# Fitting a nanobody to a helical face of a DeoR-type domain

The surface this nanobody covers is a largely helical, mostly nonpolar face of an HTH deoR-type domain-containing protein from Enterobacterales. Every structure and outcome described here is computed, and none is measured.

Target sequence: MARMATMKASRCRQRVTGQGERLIRLTMALFYGQTISVRYIIRQFDVSPRTARRDLTHLAFVLESAGPHRWRLAPSLKP

Starting nanobody: QVQLVESGGGLVQPGGSLRLSCAASGFSSAGLTIYLMGWFRQAPGQGLEAVAAILWSDGSTYYADSVKGRFTISRDNSKNTLYLQMNSLRAEDTAVYYCAAAARPTSGGRRGYVYWGQGTLVTVSS

Modelled complex:
Amino acid sequence: MARMATMKASRCRQRVTGQGERLIRLTMALFYGQTISVRYIIRQFDVSPRTARRDLTHLAFVLESAGPHRWRLAPSLKP
Amino acid sequence: QVQLVESGGGLVQPGGSLRLSCAASGFSSAGLTIYLMGWFRQAPGQGLEAVAAILWSDGSTYYADSVKGRFTISRDNSKNTLYLQMNSLRAEDTAVYYCAAAARPTSGGRRGYVYWGQGTLVTVSS
């Protein structure tokens, strides 16, 4: 089964105040094939670098490296 | 034996409503904690689209723009069950709907897993 649909989505950036909202939006972006980084999180959500690093730490269990300082979705599918 | 079982699909007229359910089982006995559950859909000849999701820790939600205001994702803590209430259904909502869960080892291990249900068909027919 394909993990994510193609690009219907054009995401408008907007300020997001809660960590839960950032985490779920980042998770959905990863499902759509987006690579993320500290820089990406700062730009998308207008947060500090410390906050962006904290968000990445929370997501670490679903991430794999996509190059220097970049991450993509790496979950295994298990029935 | 982690399992996700969807139900509630069927045939409905435009403007109608359906409620999908996804029963999750086996996560605790497999040593896994659910991080997020969500609904994805695939229309004939199309790729997968994320419809709605809920973060298990604090209940934060996500909705695709195409369903905002019409669909509501929710969960029942006591039954480990995810729901999707679909109102004001349109022909373009016709798809197979899949429940998915992202989970992590409860012990704090590093590897996460994504599990998928078998899907339930929703047909909105004018």

One target helix presents G20, I24, T27, M28, F31 and Y32, mainly to the binder's CDR1 and CDR2 loops and framework. CDR3 reaches target F61, L77 and P79. Numbering is sequential along each chain, with no antibody scheme applied. Each mutant is built from and compared with the parent, the best design so far.

## 1. Position 58

The edit is D to G at position 58 in CDR2, where the aspartate grazes target G20. With this edit, the binder is predicted to bind less avidly. No reliable binding pose emerges. So faint a contact hardly explains this, though glycine may loosen the loop. The parent stays.

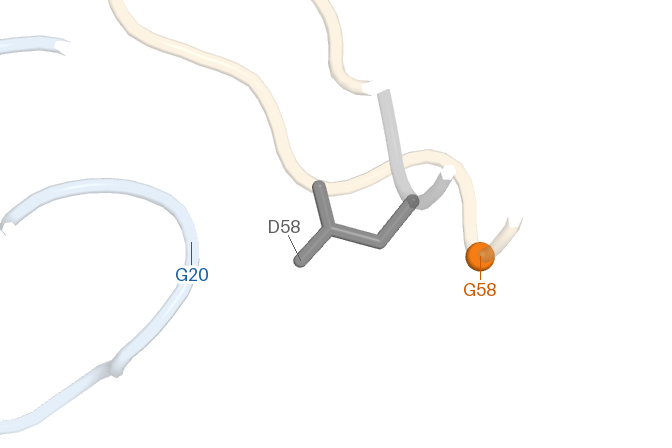
D to G at position 58 near target G20, with the old side chain gray, the new residue orange and the target blue. Throughout, dashed lines are the polar contacts of just the one model drawn; the text follows the consensus of the predictions, so the two can differ.

## 2. Positions 61, 111 and 112

The edits are T to P at position 61 in CDR2, and R to S at 111 and G to L at 112 in CDR3. T61 brushes target I24, R111 brushes target F61 and S76, and G112 makes a backbone-to-backbone hydrogen bond with F61.

What these edits are predicted to do to binding is weaken it, so they are dropped. The mutant's placement is uncertain. Adding proline or removing glycine could strain the backbone, but the effects cannot be separated.

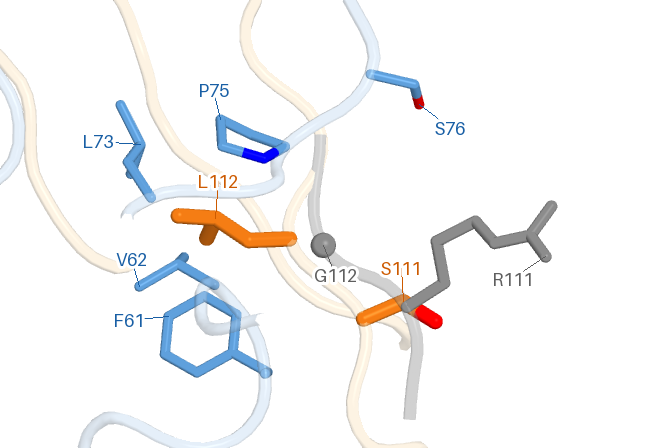
G to L at 112 and R to S at 111, overlaid on the parent's pose near target F61, V62 and S76.

## 3. Positions 35, 36 and 113

This mutant has Y to R at position 35 and L to V at 36 in CDR1, plus Y to R at 113 in CDR3. Y35 hydrogen-bonds to target T27 and rests against T27 and F61. L36 covers target I24, T27 and M28, while Y113 skims target K78.

Against the parent, predicted binding is weaker, and the edits are dropped. There is no dependable pose to inspect, but poorer nonpolar coverage by CDR1 is a plausible cause.

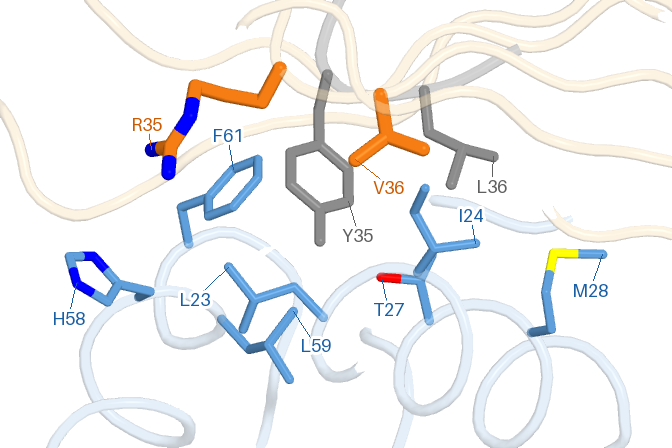
Y to R at 35 and L to V at 36, with target I24, T27, M28 and F61.

## 4. Positions 104, 110 and 114

CDR3 receives R to L at position 104, R to W at 110 and V to L at 114. R104 lies against target F61, which R110 only grazes, and V114 contacts target F31 and L77.

For this mutant, we'd expect binding to be far weaker than the parent's. It cannot be placed with confidence, so contacts do not reveal which edit is responsible. The parent stays.

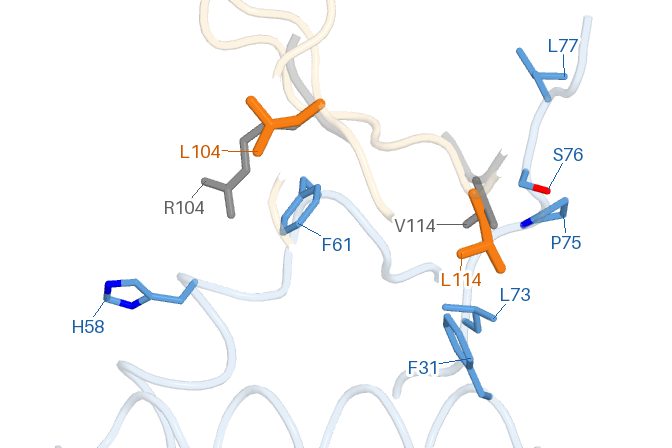
V to L at 114 and R to L at 104, with target F31, F61 and L77.

## 5. Positions 35, 113 and 115

The edits are Y to V at position 35, Y to L at 113 and Y to D at 115. Y35 meets target T27 and F61, Y113 skims target K78, and Y115 in CDR3 rests on target P79.

The mutant's predicted affinity is roughly maintained, and the parent stays. V35 keeps the F61 contact, while the other two make no lasting contact. The T27 hydrogen bond and Y115's packing look dispensable, unless the edits offset one another.

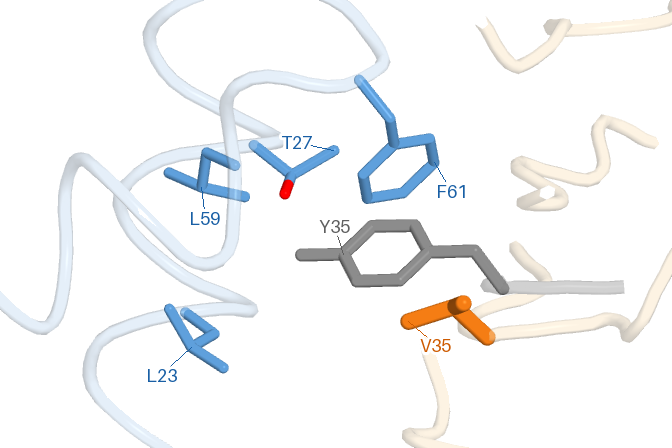
Y to V at 35, with target T27, L59 and F61.

## 6. Position 62

The edit is Y to I at position 62 in CDR2, where the ring lies across target I24 and M28. With isoleucine, the binder is expected to bind less avidly. No trustworthy pose results; perhaps a shorter, branched chain cannot span both residues. Tyrosine stays.

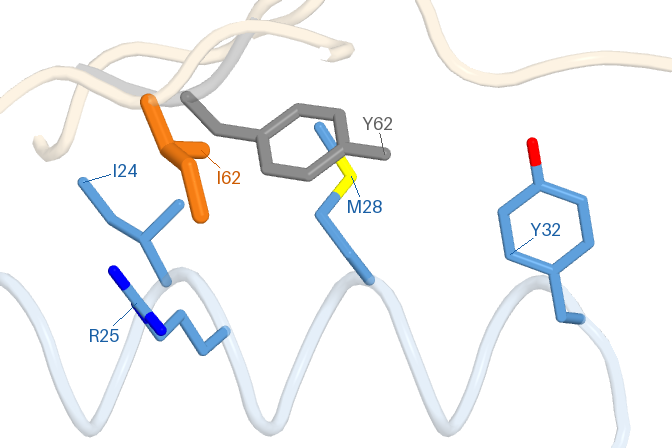
Y to I at 62, with target I24, R25, M28 and Y32.

## 7. Position 102

The edit is A to L at position 102 in CDR3, where alanine has no consistent contact with the target. Its predicted effect is to strengthen binding greatly.

Leucine reaches target F61, V62 and L77, probably filling nonpolar space that a methyl group leaves empty. Elsewhere, binder S60 gains a hydrogen bond to the backbone of target E21, and binder F40 leaves target F31. This mutant becomes the parent.

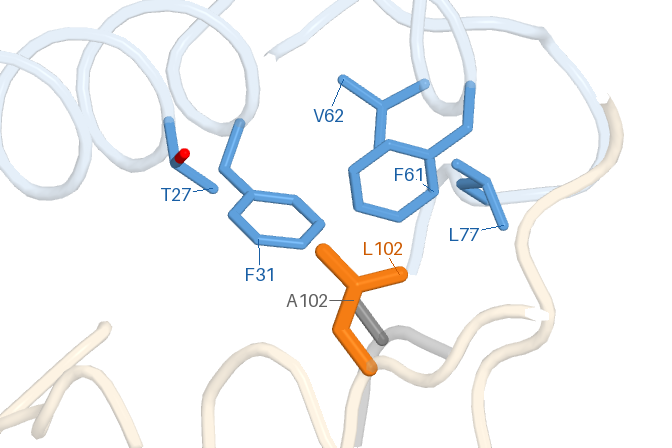
A to L at 102, with target F61, V62 and L77.

## 8. Position 60

The edit is S to G at position 60 in CDR2. Serine sits against target G20 and E21 and bonds to the E21 backbone. Compared with the parent, modelled binding is weaker.

Glycine only brushes G20 and I24, although binder F40 and L55 gain contacts with target M28 and I24, respectively. Lost packing or added flexibility may be the cost. The parent stays.

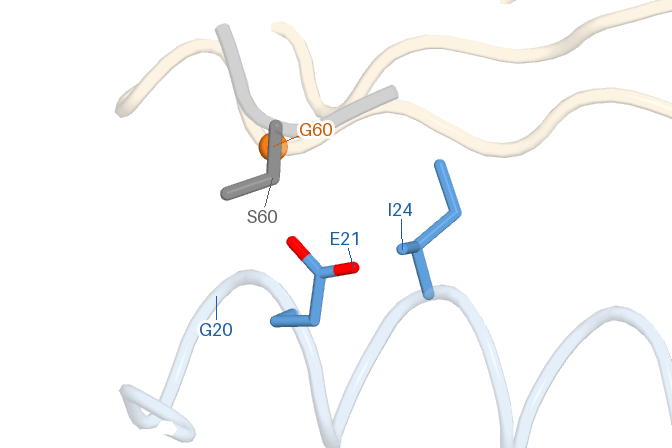
S to G at 60, with target G20, E21 and I24.

## 9. Positions 36, 60 and 113

The edits are L to S at position 36, S to L at 60 and Y to F at 113. Beforehand, L36 contacts target I24 and T27, S60 holds target G20 and E21, and Y113 grazes target L77.

We'd expect this mutant to bind far more weakly than the parent, which stays. S36 and F113 make no stable contact, and L60 keeps the packing without the hydrogen bond. The binder shifts, separating its Y35 hydrogen bond from T27 and its L102 from L77. Losing nonpolar L36 is a likely contributor, though it is not tested alone.

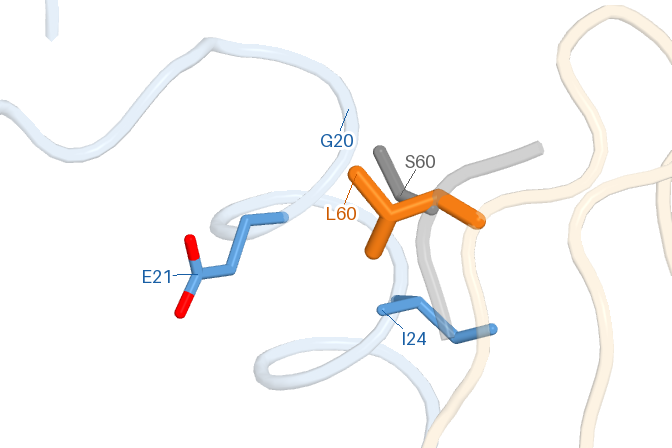
S to L at 60, with target G20, E21 and I24.

## 10. Position 35

Y to R at position 35 now comes alone, replacing the ring that meets target T27 and F61. Predicted affinity falls sharply, and the edit is dropped.

Arginine still touches F61 but loses T27. Other contacts rearrange, with binder L102 leaving target L77 and binder L48 leaving target P79. Since valine is tolerated in mutant 5, a charge in nonpolar surroundings is a likelier cause than the missing hydrogen bond.

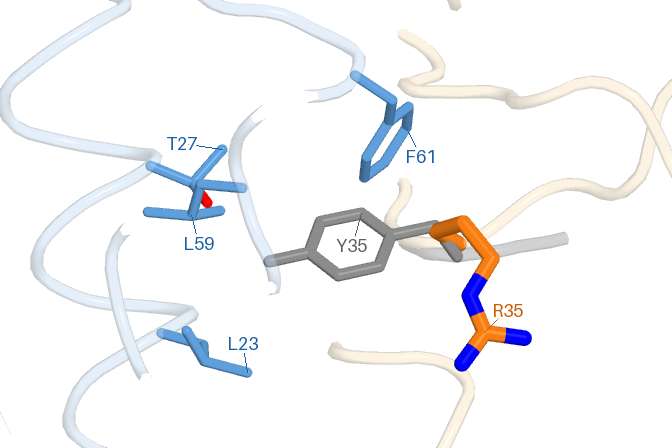
Y to R at 35, with target T27, L59 and F61.

## 11. Position 104

The edit is R to A at position 104, where arginine leans on target F61. With alanine, the binder is predicted to bind far less avidly.

A104 still touches F61, but binder L102 no longer does, and binder S60 loses its hydrogen bond. Arginine's length or charge may help seat CDR3. The parent stays.

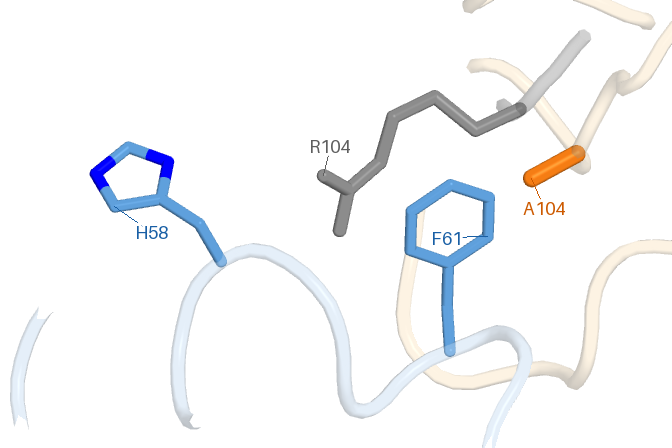
R to A at 104, with target H58 and F61.

## 12. Position 60

The edit is S to T at position 60, where serine contacts target G20 and E21 and bonds to the E21 backbone. What this does to computed binding is strengthen it.

Threonine touches the same residues without that hydrogen bond, so the contacts do not explain the gain. Its extra methyl may improve the fit or steady the backbone. T60 joins L102 in the new parent.

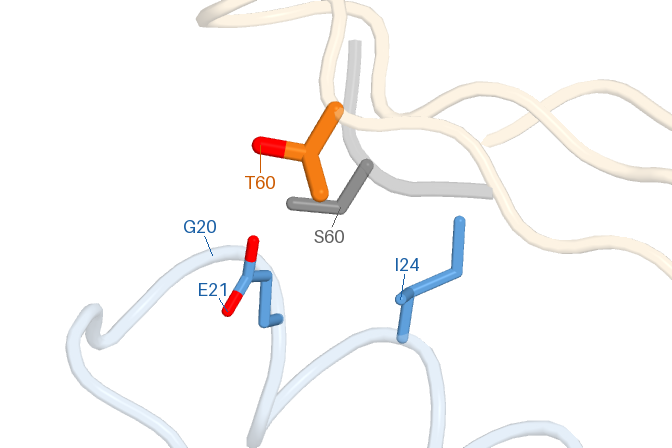
S to T at 60, with target G20, E21 and I24.

## 13. Positions 36, 58 and 112

The edits are L to I at position 36, D to K at 58 and G to Y at 112. L36 covers target I24, T27 and M28, D58 grazes target G20, and G112 bonds to the backbone of target F61.

Against the parent, predicted binding is far weaker, and the edits are dropped. I36 loses M28, and K58 skims target Q19. Y112 spreads over target F61, V62 and A74 to S76, trading the F61 hydrogen bond for bonds to the backbones of A74, S76 and L77. Meanwhile, binder L102 loses F61 and L77. The new contacts may displace more valuable ones.

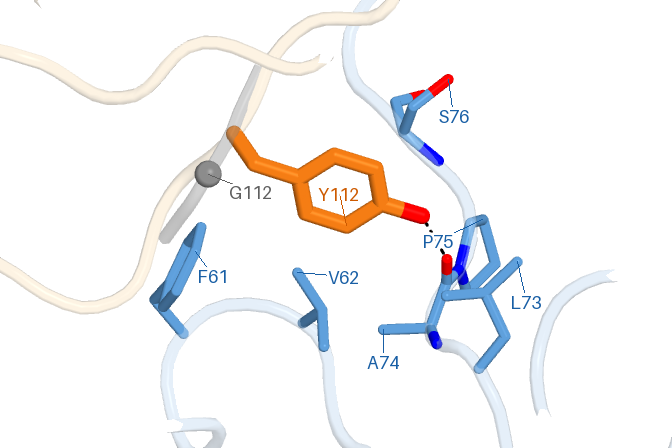
G to Y at 112, with target F61, V62, A74, P75 and S76.

## 14. Positions 60, 61 and 113

The edits are T to E at position 60, T to I at 61 and Y to G at 113. T60 sits on target G20 and E21, while T61 and Y113 lightly touch target I24 and L77, respectively.

Here we'd expect binding far weaker than the parent's. I61 and G113 make only glancing contacts, and E60 lies close to the negative charge of target E21. The binder shifts, losing its G112 backbone bond. Repulsion plausibly contributes, as might a looser CDR3. The parent stays.

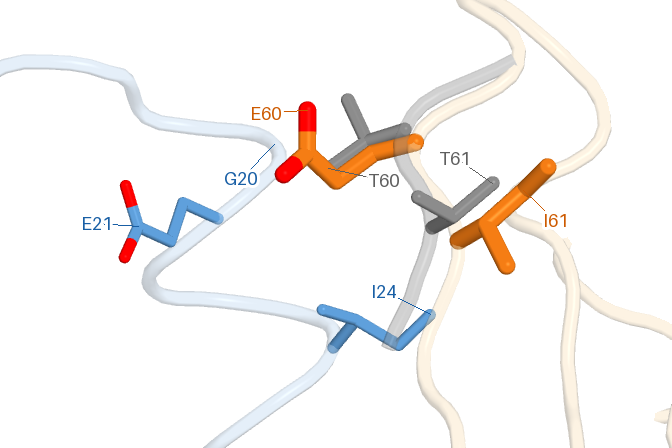
T to E at 60 and T to I at 61, with target G20, E21 and I24.

## 15. Positions 30, 35 and 114

The edits are A to S at position 30 in CDR1, Y to F at 35 and V to A at 114. A30 has no lasting contact, Y35 bonds to target T27 and rests on F61, and V114 touches target L77.

The mutant's predicted affinity increases, and it becomes the parent. S30 remains unengaged, F35 contacts target L59 and F61, and A114 keeps L77. Binder F40 regains target F31, while binder L102 loses F61. A ring without a hydroxyl may suit this nonpolar patch, but no single edit can take the credit.

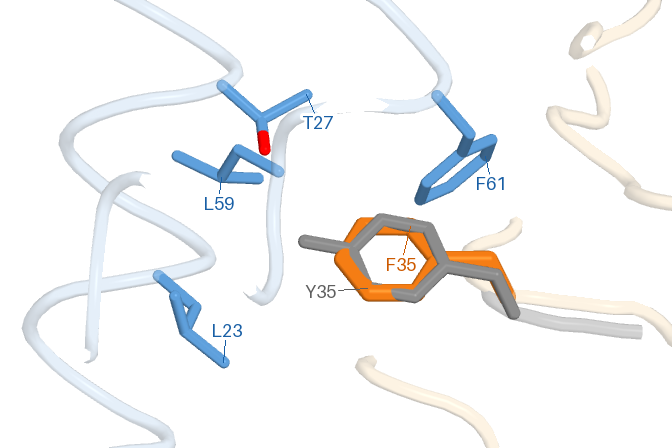
Y to F at 35, with target T27, L59 and F61.

## 16. Position 55

The edit is L to F at position 55 in CDR2, where leucine sits over target G20. With phenylalanine, the binder is expected to bind much less avidly.

The ring keeps G20 and adds target L23 and I24, so contacts alone do not explain the loss. It may be too bulky to sit comfortably against the helix. Leucine stays.

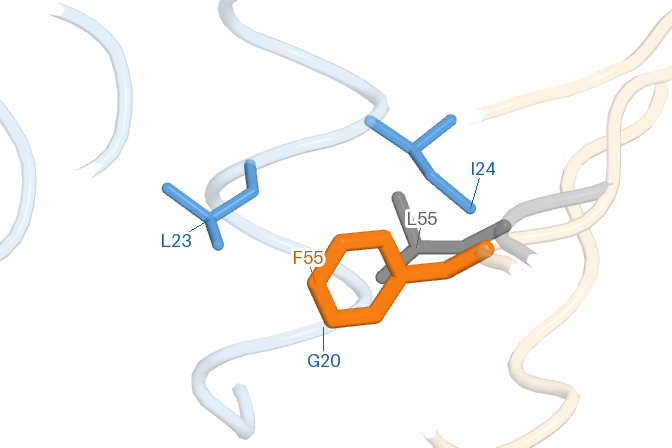
L to F at 55, with target G20, L23 and I24.

## 17. Position 104

The edit is R to K at position 104, where arginine rests against target F61. Its predicted effect is to leave binding about as it is. Lysine keeps that contact, suggesting that either long, positive side chain serves. The parent stays.

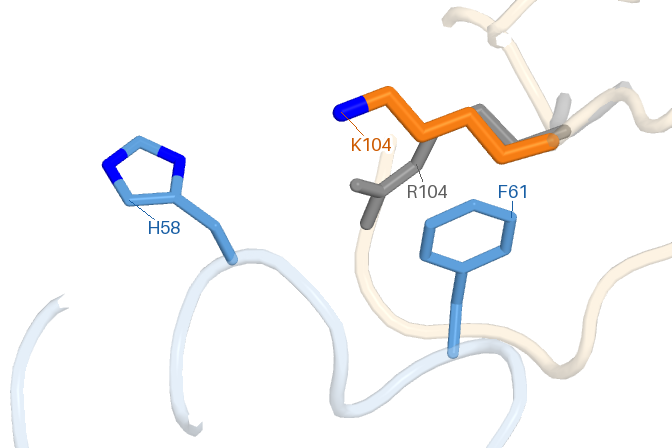
R to K at 104, with target H58 and F61.

## The resulting design and the target's preferences

The best design is mutant 15, predicted to bind far more strongly than the start, with a confidently modelled interface. It carries S30, F35, T60, L102 and A114.

Final sequence: QVQLVESGGGLVQPGGSLRLSCAASGFSSSGLTIFLMGWFRQAPGQGLEAVAAILWSDGTTYYADSVKGRFTISRDNSKNTLYLQMNSLRAEDTAVYYCAALARPTSGGRRGYAYWGQGTLVTVSS

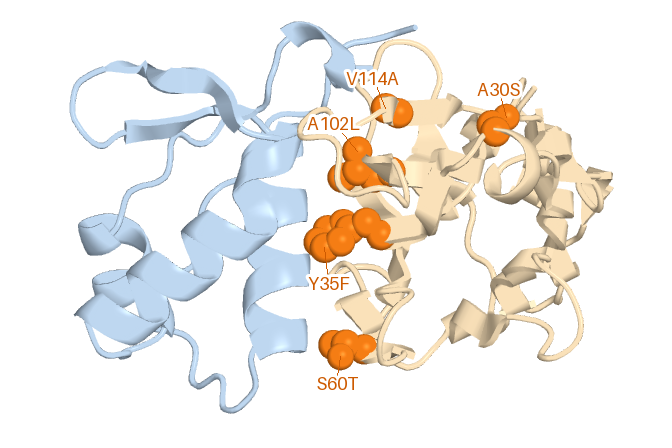
The final complex, with the target pale blue, the binder pale orange and side chains that differ from the start as orange spheres.

The predictions favor well-fitted nonpolar coverage. The clearest gain is leucine at binder position 102, which ends up against target F31, V62 and L77. Binder L36 and aromatic Y62 cover target I24 and M28, while an uncharged ring at 35 meets target L59 and F61. The framework also contributes: F40 contacts target M4 and F31, W116 contacts P79, the L48 backbone bonds to R3 and A5, and the A50 backbone bonds to Y32.

Around this core, the predictions favor threonine at binder position 60, leucine at 55 and a long, positive side chain at 104. They disfavor arginine at 35, phenylalanine at 55, glycine at 58 or 60, isoleucine at 62 and alanine at 104. Combined edits suggest, less firmly, keeping L36 and G112 and avoiding negative charge beside target E21. On this surface, extra contacts alone do not ensure stronger predicted binding.